# Minibinder designs against 8-oxo-dGTP diphosphatase

The target was 8-oxo-dGTP diphosphatase from Cytophaga.

Target sequence: MTDLPTIAVVCAVIKQQDSYFIAQRSAKMKMPLKWEFPGGKVEKGETNAQAIMREMKEEFDVNVEVIQEHPFYLHQYPNFILQLSPMEVEITSGKLTLKEHANYRWVAVKDLFTYDFSEGDVNIVKALNKRDKALNQ

Starting binder: GELEMLEELEKLANDFIKAINDKRKEAKAIYEKAKKESKDPAKVKAIYEGFLPILDELTTAGVVFLNKVKKEKKKVEAKLAQ

Backbone model:
Amino acid sequence: MTDLPTIAVVCAVIKQQDSYFIAQRSAKMKMPLKWEFPGGKVEKGETNAQAIMREMKEEFDVNVEVIQEHPFYLHQYPNFILQLSPMEVEITSGKLTLKEHANYRWVAVKDLFTYDFSEGDVNIVKALNKRDKALNQ
Amino acid sequence: GELEMLEELEKLANDFIKAINDKRKEAKAIYEKAKKESKDPAKVKAIYEGFLPILDELTTAGVVFLNKVKKEKKKVEAKLAQ
């Protein structure tokens, strides 16, 4: 029986020159103090683009524009299947404010692997390293 | 004109962000050397990590400036397309 619900989640990949925006989950969140590409659940009736624009406004008080949607990843948890869609975005306006997260950092792609990412985001780190290595050659 | 000025301001913002990224790389190199030579590497690490949020705030300020330039460019380009 494969009746586990699938939960669609988007996350923001923001590249500025050779660096990426990452955020640290607060101590009170599940998976406390883990680093992530921030985002959240896609709500009923939303596209992935609408979801990431809403999440970035809610979490950081910024507006974003979607540049590219990446292929999703699947990860099975005991009670659900995570469908994680990385959305490459640019900040178009707003003053970046930590409304829910404990910290943020701009991190060069080569240094991303030194951060303690949530398990669902590790594939994104690997993909960005592979992509940026190929572009620099 | 307006568009030429905004293009120059965009370059200024990008140059600023790049300068901060260069200083971030320099700070990391200084930290790595100090960590290797120190009898108290935990203290060296704590000092270095206290510097990182300052660099992040500077990068974000550059991004905010760049965002304002990009927004104004879109307005000017939209007017020219009418």

Every structure and effect described here was predicted by computer rather than measured.

## The target's Y104–W106 strand

The first design combined N14->E, R24->E, D56->S and T59->Q. On the binder's first helix, N14 had made a backbone hydrogen bond to target Q17, and R24 had grazed target W106. On the second, T59 had packed against W106, while D56 had lain against target Y104, R105 and W106, forming a salt bridge with R105 and a hydrogen bond to the W106 backbone. With these swaps, the complex was predicted to be far less stable. No reliable pose emerged, and the starting binder remained the working design.

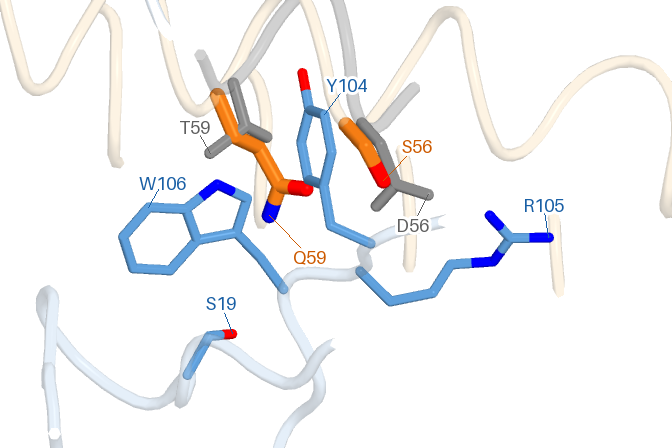
D56->S and T59->Q near target S19, Y104, R105 and W106, with old side chains gray, new ones orange and target residues blue. The close-ups each come from a single predicted structure, whose polar contacts are dashed; the discussion ignores those that don't recur across predictions.

Next came N14->S, T60->M, N67->H and K74->Y. Besides N14's bond, these touched T60's packing on target L96 and hydrogen bonds to Y104 and W106, N67's packing and hydrogen bond at target I91, and K74's salt bridge with target E65. Introducing them gave much looser predicted binding and no dependable pose. Several polar contacts were at stake, so no single swap could be blamed.

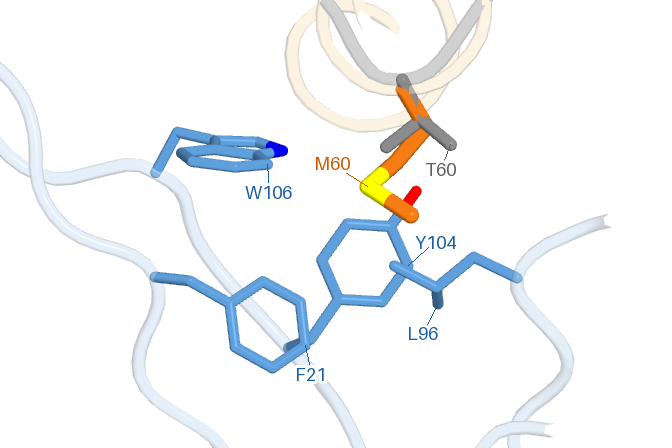
T60->M laid onto the earlier pose, with target F21, L96, Y104 and W106.

R24->E and D56->S returned with E57->Q and A61->P. Binder E57 had only brushed target Y104, and A61 had no lasting contact. This variant showed reduced predicted binding and was dropped. Binder E24 formed a salt bridge with target R105, Q57 packed on Y104, and S56 hydrogen-bonded to R105 and the W106 backbone. Serine could not supply aspartate's charge, a plausible cost, though a helical proline also came along.

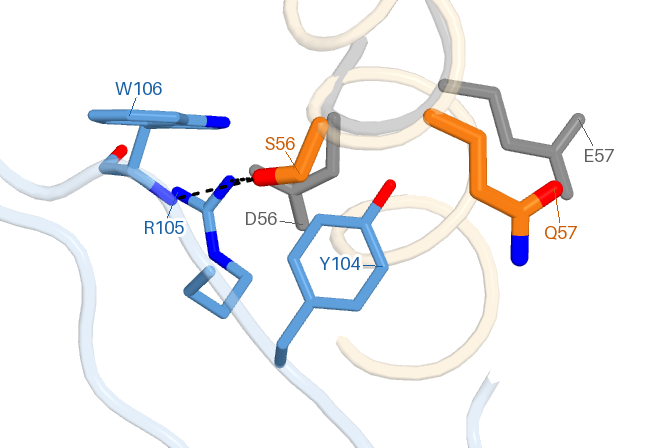
D56->S and E57->Q beside target Y104, R105 and W106.

L52->Y alone replaced a leucine that had packed on target R105. The modelled complex became much less stable, with no convincing pose. The aromatic ring may have been too bulky for the space beside the arginine.

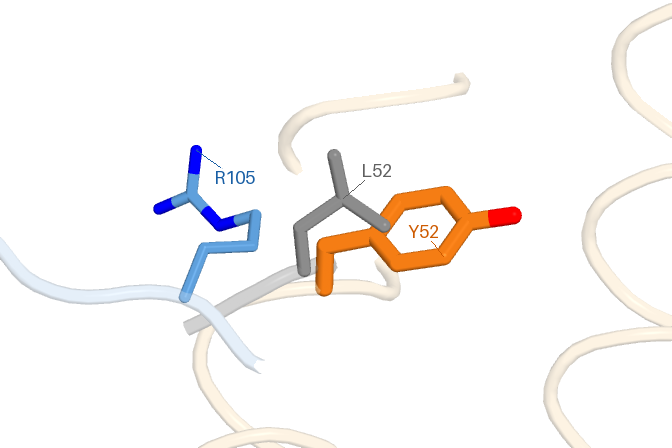
L52->Y laid onto the earlier pose, beside target R105.

D56->L, also alone, replaced the aspartate paired with target R105. Predicted binding was far looser, and the binder found no settled position. Leucine is similar in size but can form neither a salt bridge nor a side-chain hydrogen bond, suggesting that filling the space was not enough.

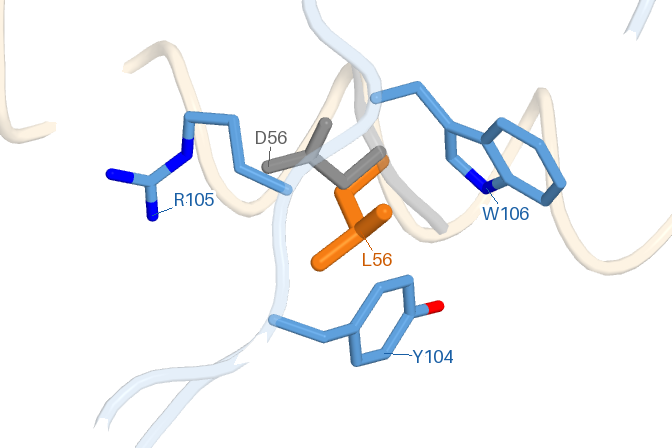
D56->L laid onto the earlier pose, against target Y104, R105 and W106.

D56->A was then paired with T59->Q, changing two binder residues that had rested on target W106. The variant showed sharply reduced computed binding and no trustworthy pose. Losing the carboxylate was again a likely cause, although the longer glutamine may also have crowded the tryptophan.

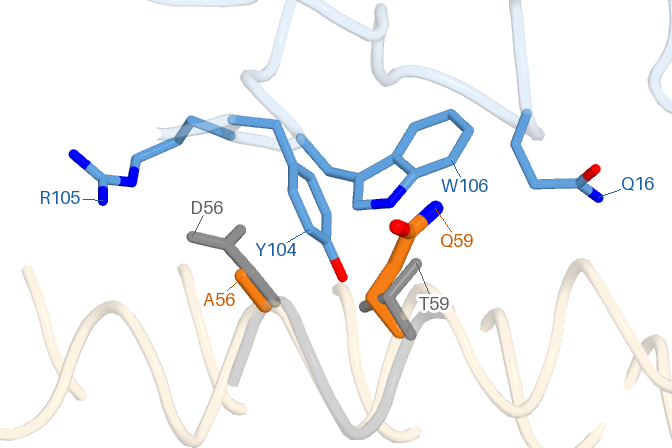
D56->A and T59->Q laid onto the earlier pose, with target Q16, Y104, R105 and W106.

## Around target Q16 and the E90–T92 strand

I17->N and V63->Q made two hydrophobic binder residues polar. I17 had packed on target Q16 and Q17, and V63 on Q16 and W106. With both, the complex was expected to be far less stable, and no clear pose appeared. Amides probably suited this packing poorly, since burying them without hydrogen-bond partners is costly.

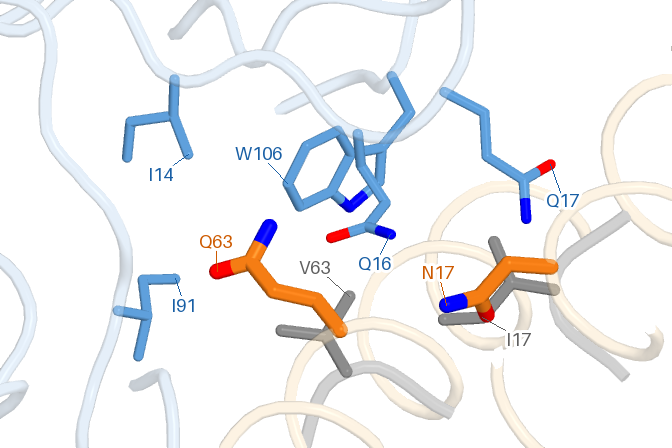
V63->Q and I17->N laid onto the earlier pose, with target I14, Q16, Q17, I91 and W106.

K28->N and N67->Q altered the binder lysine paired with target D111 and the asparagine bonded to the target's I91 backbone. Introducing them loosened predicted binding greatly and left the pose uncertain. The lost charge could have mattered, as could an extra methylene displacing the amide from its partner.

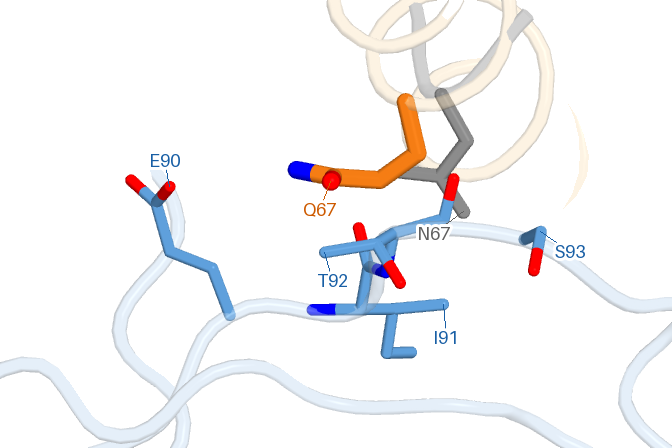
N67->Q laid onto the earlier pose, beside target E90, I91, T92 and S93.

In L66->K with K71->V, binder L66 had just reached target Q16, and K71 had no consistent partner. This variant showed greatly reduced modelled binding, again without a reliable pose. Such sparse contacts did not explain the result.

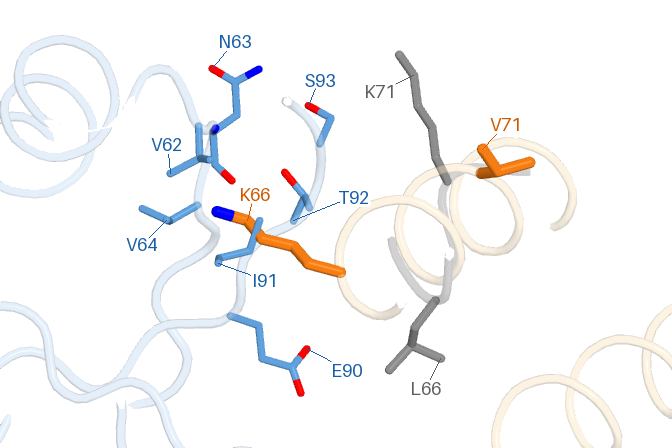
L66->K and K71->V laid onto the earlier pose, with target V62, N63, V64, E90, I91, T92 and S93.

## Along the binder's second helix

D56->W and T60->V changed the two binder residues hydrogen-bonded to the target's Y104–W106 strand. The complex was predicted to be much less stable, and no credible pose was found. Tryptophan put bulk in place of charge, while valine kept threonine's shape without its hydroxyl, so lost polar bonding was a likely cause.

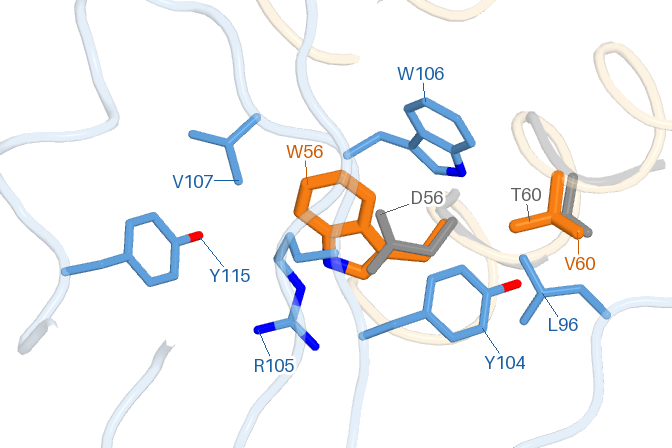
D56->W and T60->V laid onto the earlier pose, with target L96, Y104, R105, W106, V107 and Y115.

K71->R changed only the binder lysine that had lacked a steady contact. Introducing it gave tighter predicted binding, and this became the working design. R71 packed on target T92 and hydrogen-bonded to its backbone. Arginine's longer reach and broad guanidinium group probably let it engage a strand that lysine had missed.

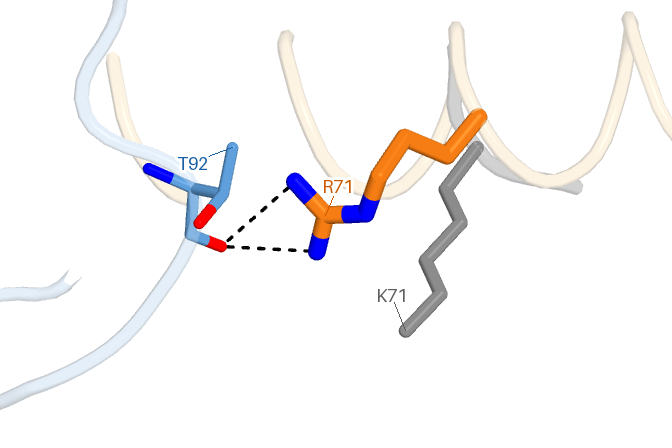
K71->R beside target T92, with the old binder laid onto the new pose.

I17->L, D56->I, T60->M and L66->H followed. Binder I17 and L66 had touched target Q16, while D56 and T60 had held the Y104–W106 strand. The variant showed far weaker computed binding and no dependable pose. Making both 56 and 60 nonpolar was the likeliest explanation, though neither was isolated here.

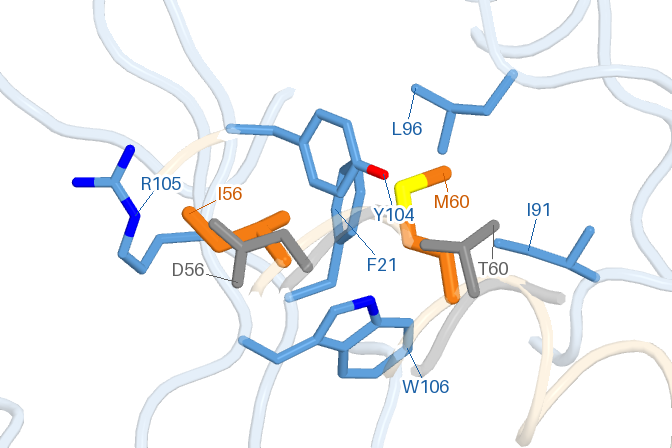
D56->I and T60->M laid onto the earlier pose, with target F21, I91, L96, Y104, R105 and W106.

The next design carried K18->E, L52->T, E57->S and L66->H. Binder L52 had packed on target R105, whereas K18, E57 and L66 had merely grazed target Q17, Y104 and Q16, respectively. With these swaps, the modelled complex was far less stable. The glancing contacts persisted, but T52 scarcely reached R105, and binder R71 lost its bond to target T92. Together with the tyrosine result, this hinted that position 52 needed a leucine-like fit.

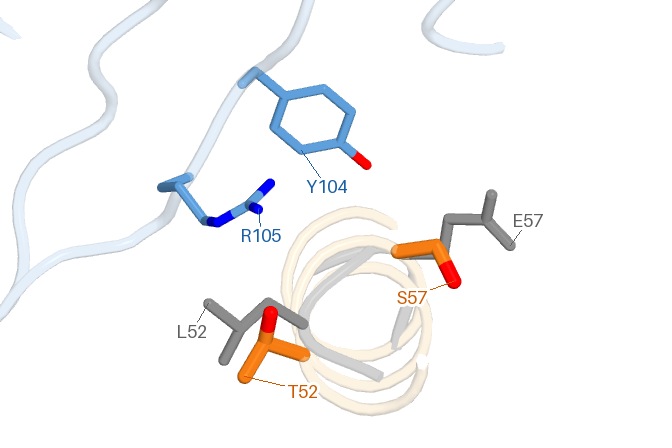
L52->T and E57->S beside target Y104 and R105.

## The target's Q17 loop and the flanking charges

N21->Q was combined with A61->E. Binder N21 had hydrogen-bonded to target Q17, and A61 had no regular partner. Introducing the pair tightened predicted binding, and both joined R71 in the working design. Q21 bonded to target S19 and the Q16 backbone, while binder I17 stopped packing on Q17. Binder E61 formed a salt bridge with target K95, as did the existing E57. Two acids around that lysine plausibly helped, but the swaps could not be credited separately.

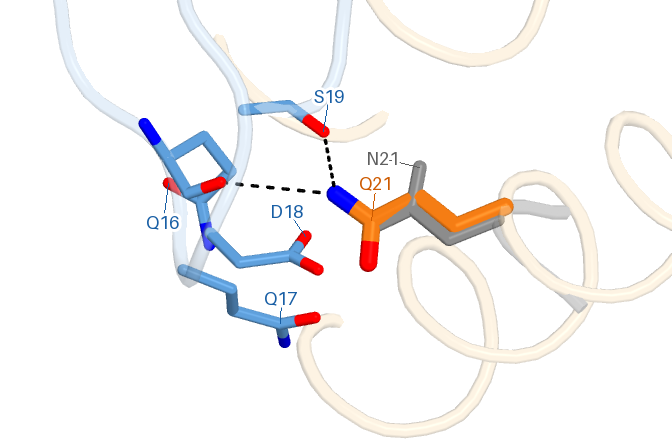
N21->Q beside target Q16, Q17, D18 and S19.

Q21->N then came with G50->A, P53->D and L58->P. Binder Q21 had bonded to target Q16 and S19, P53 had brushed target R105, and G50 and L58 had made no steady contact. This variant showed improved predicted binding and became the working design. N21 bonded to Q16 and Q17, and D53 added a salt bridge to R105, while A50 and P58 still lacked partners. Binder I17 shifted its packing from Q16 to Q17, K28 and D56 gained packing on target D111 and W106, respectively, and R24 lost its packing on W106. The extra acid was a plausible contributor, though changes in helix shape could also have mattered.

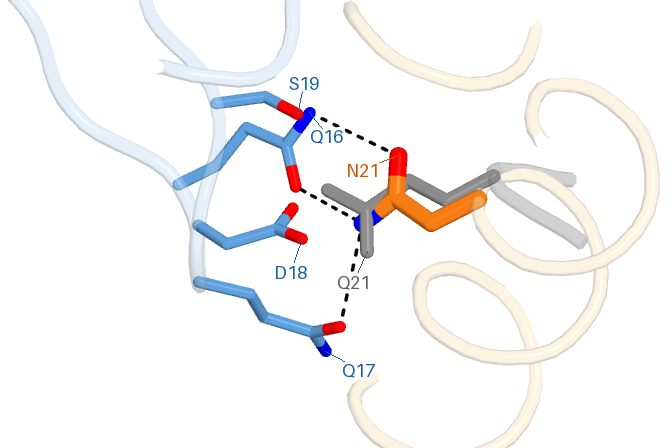
Q21->N beside target Q16, Q17, D18 and S19.

## The centre of the interface

D56->E and N67->H changed the binder aspartate bridging target R105 and the asparagine touching target E90 and the I91 backbone. With them, the complex was predicted to be far less stable and had no reliable pose. Glutamate retained the charge, so side-chain length may have mattered too, but histidine could equally have been responsible.

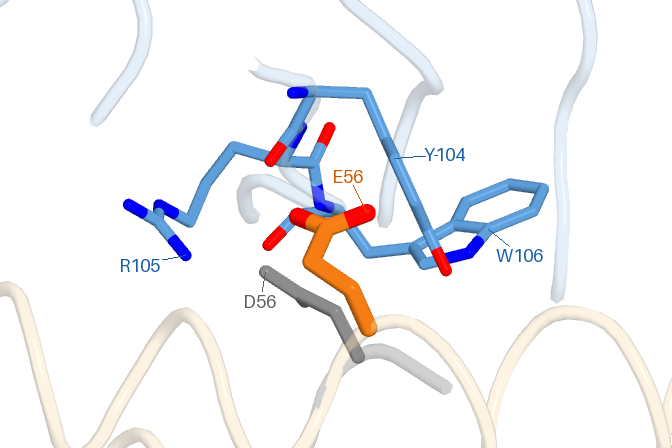
D56->E laid onto the earlier pose, against target Y104, R105 and W106.

E49->W and T60->L replaced a binder glutamate that had grazed target R105 and the threonine contacting target L96, Y104 and W106. Introducing them gave much looser predicted binding, so they were dropped. W49 packed on target W35 and R105, and L60 still packed on L96, but both of threonine's hydrogen bonds were gone. Binder D56's backbone bond also moved from Y104 to W106. The added packing apparently could not replace the hydroxyl.

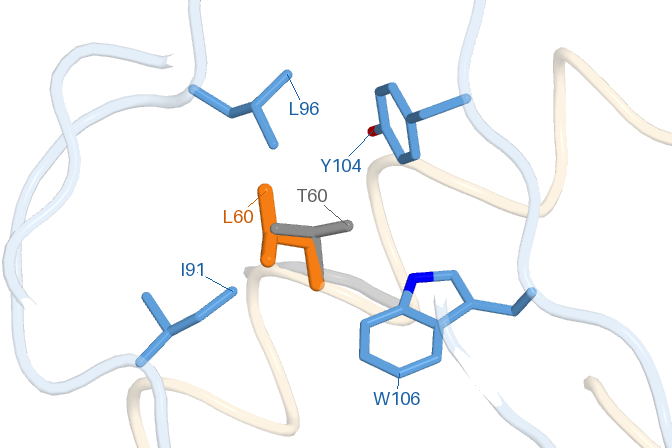
T60->L among target I91, L96, Y104 and W106.

## The complex and what the target wants

The best design carried G50->A, P53->D, L58->P, A61->E and K71->R, with asparagine restored at 21. It was predicted to bind far better than the start, with a confidently modelled interface.

Final binder: GELEMLEELEKLANDFIKAINDKRKEAKAIYEKAKKESKDPAKVKAIYEAFLDILDEPTTEGVVFLNKVKREKKKVEAKLAQ

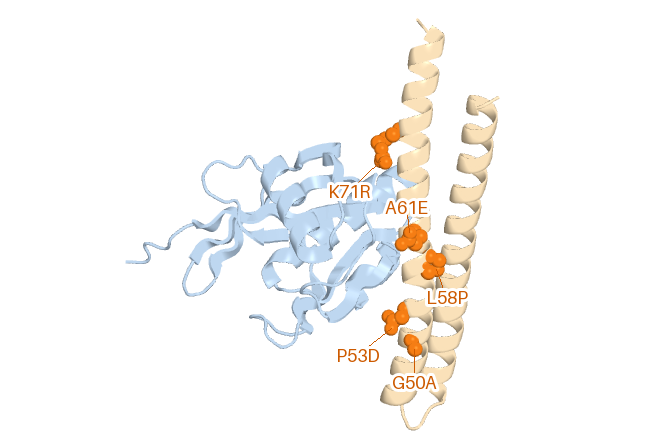
The final complex, with the target pale blue, the binder pale orange and side chains differing from the start shown as orange spheres.

The predictions favored a polar core against the target's Y104–W106 strand, with a short acid at binder position 56 and a small hydroxyl side chain at 60. Every design replacing either fared worse, although only D56->L was tested alone. Around them, the preferred binder kept leucine at 52, threonine at 59, hydrophobic packing at 17 and 63, an amide at 21, and asparagine at 67 for the target's I91 backbone.

At the edges, the predictions favored arginine at binder position 71, reaching target T92, the only gain traced to one swap. The best design also placed acids at 53 for target R105 and at 57 and 61 for target K95, and kept lysines at 25, 28 and 70 opposite target D18, D111 and E90. The predictions argued against an aromatic ring at 52, nonpolar replacements at 56 or 60 and, less directly, amides in place of the hydrophobes at 17 and 63.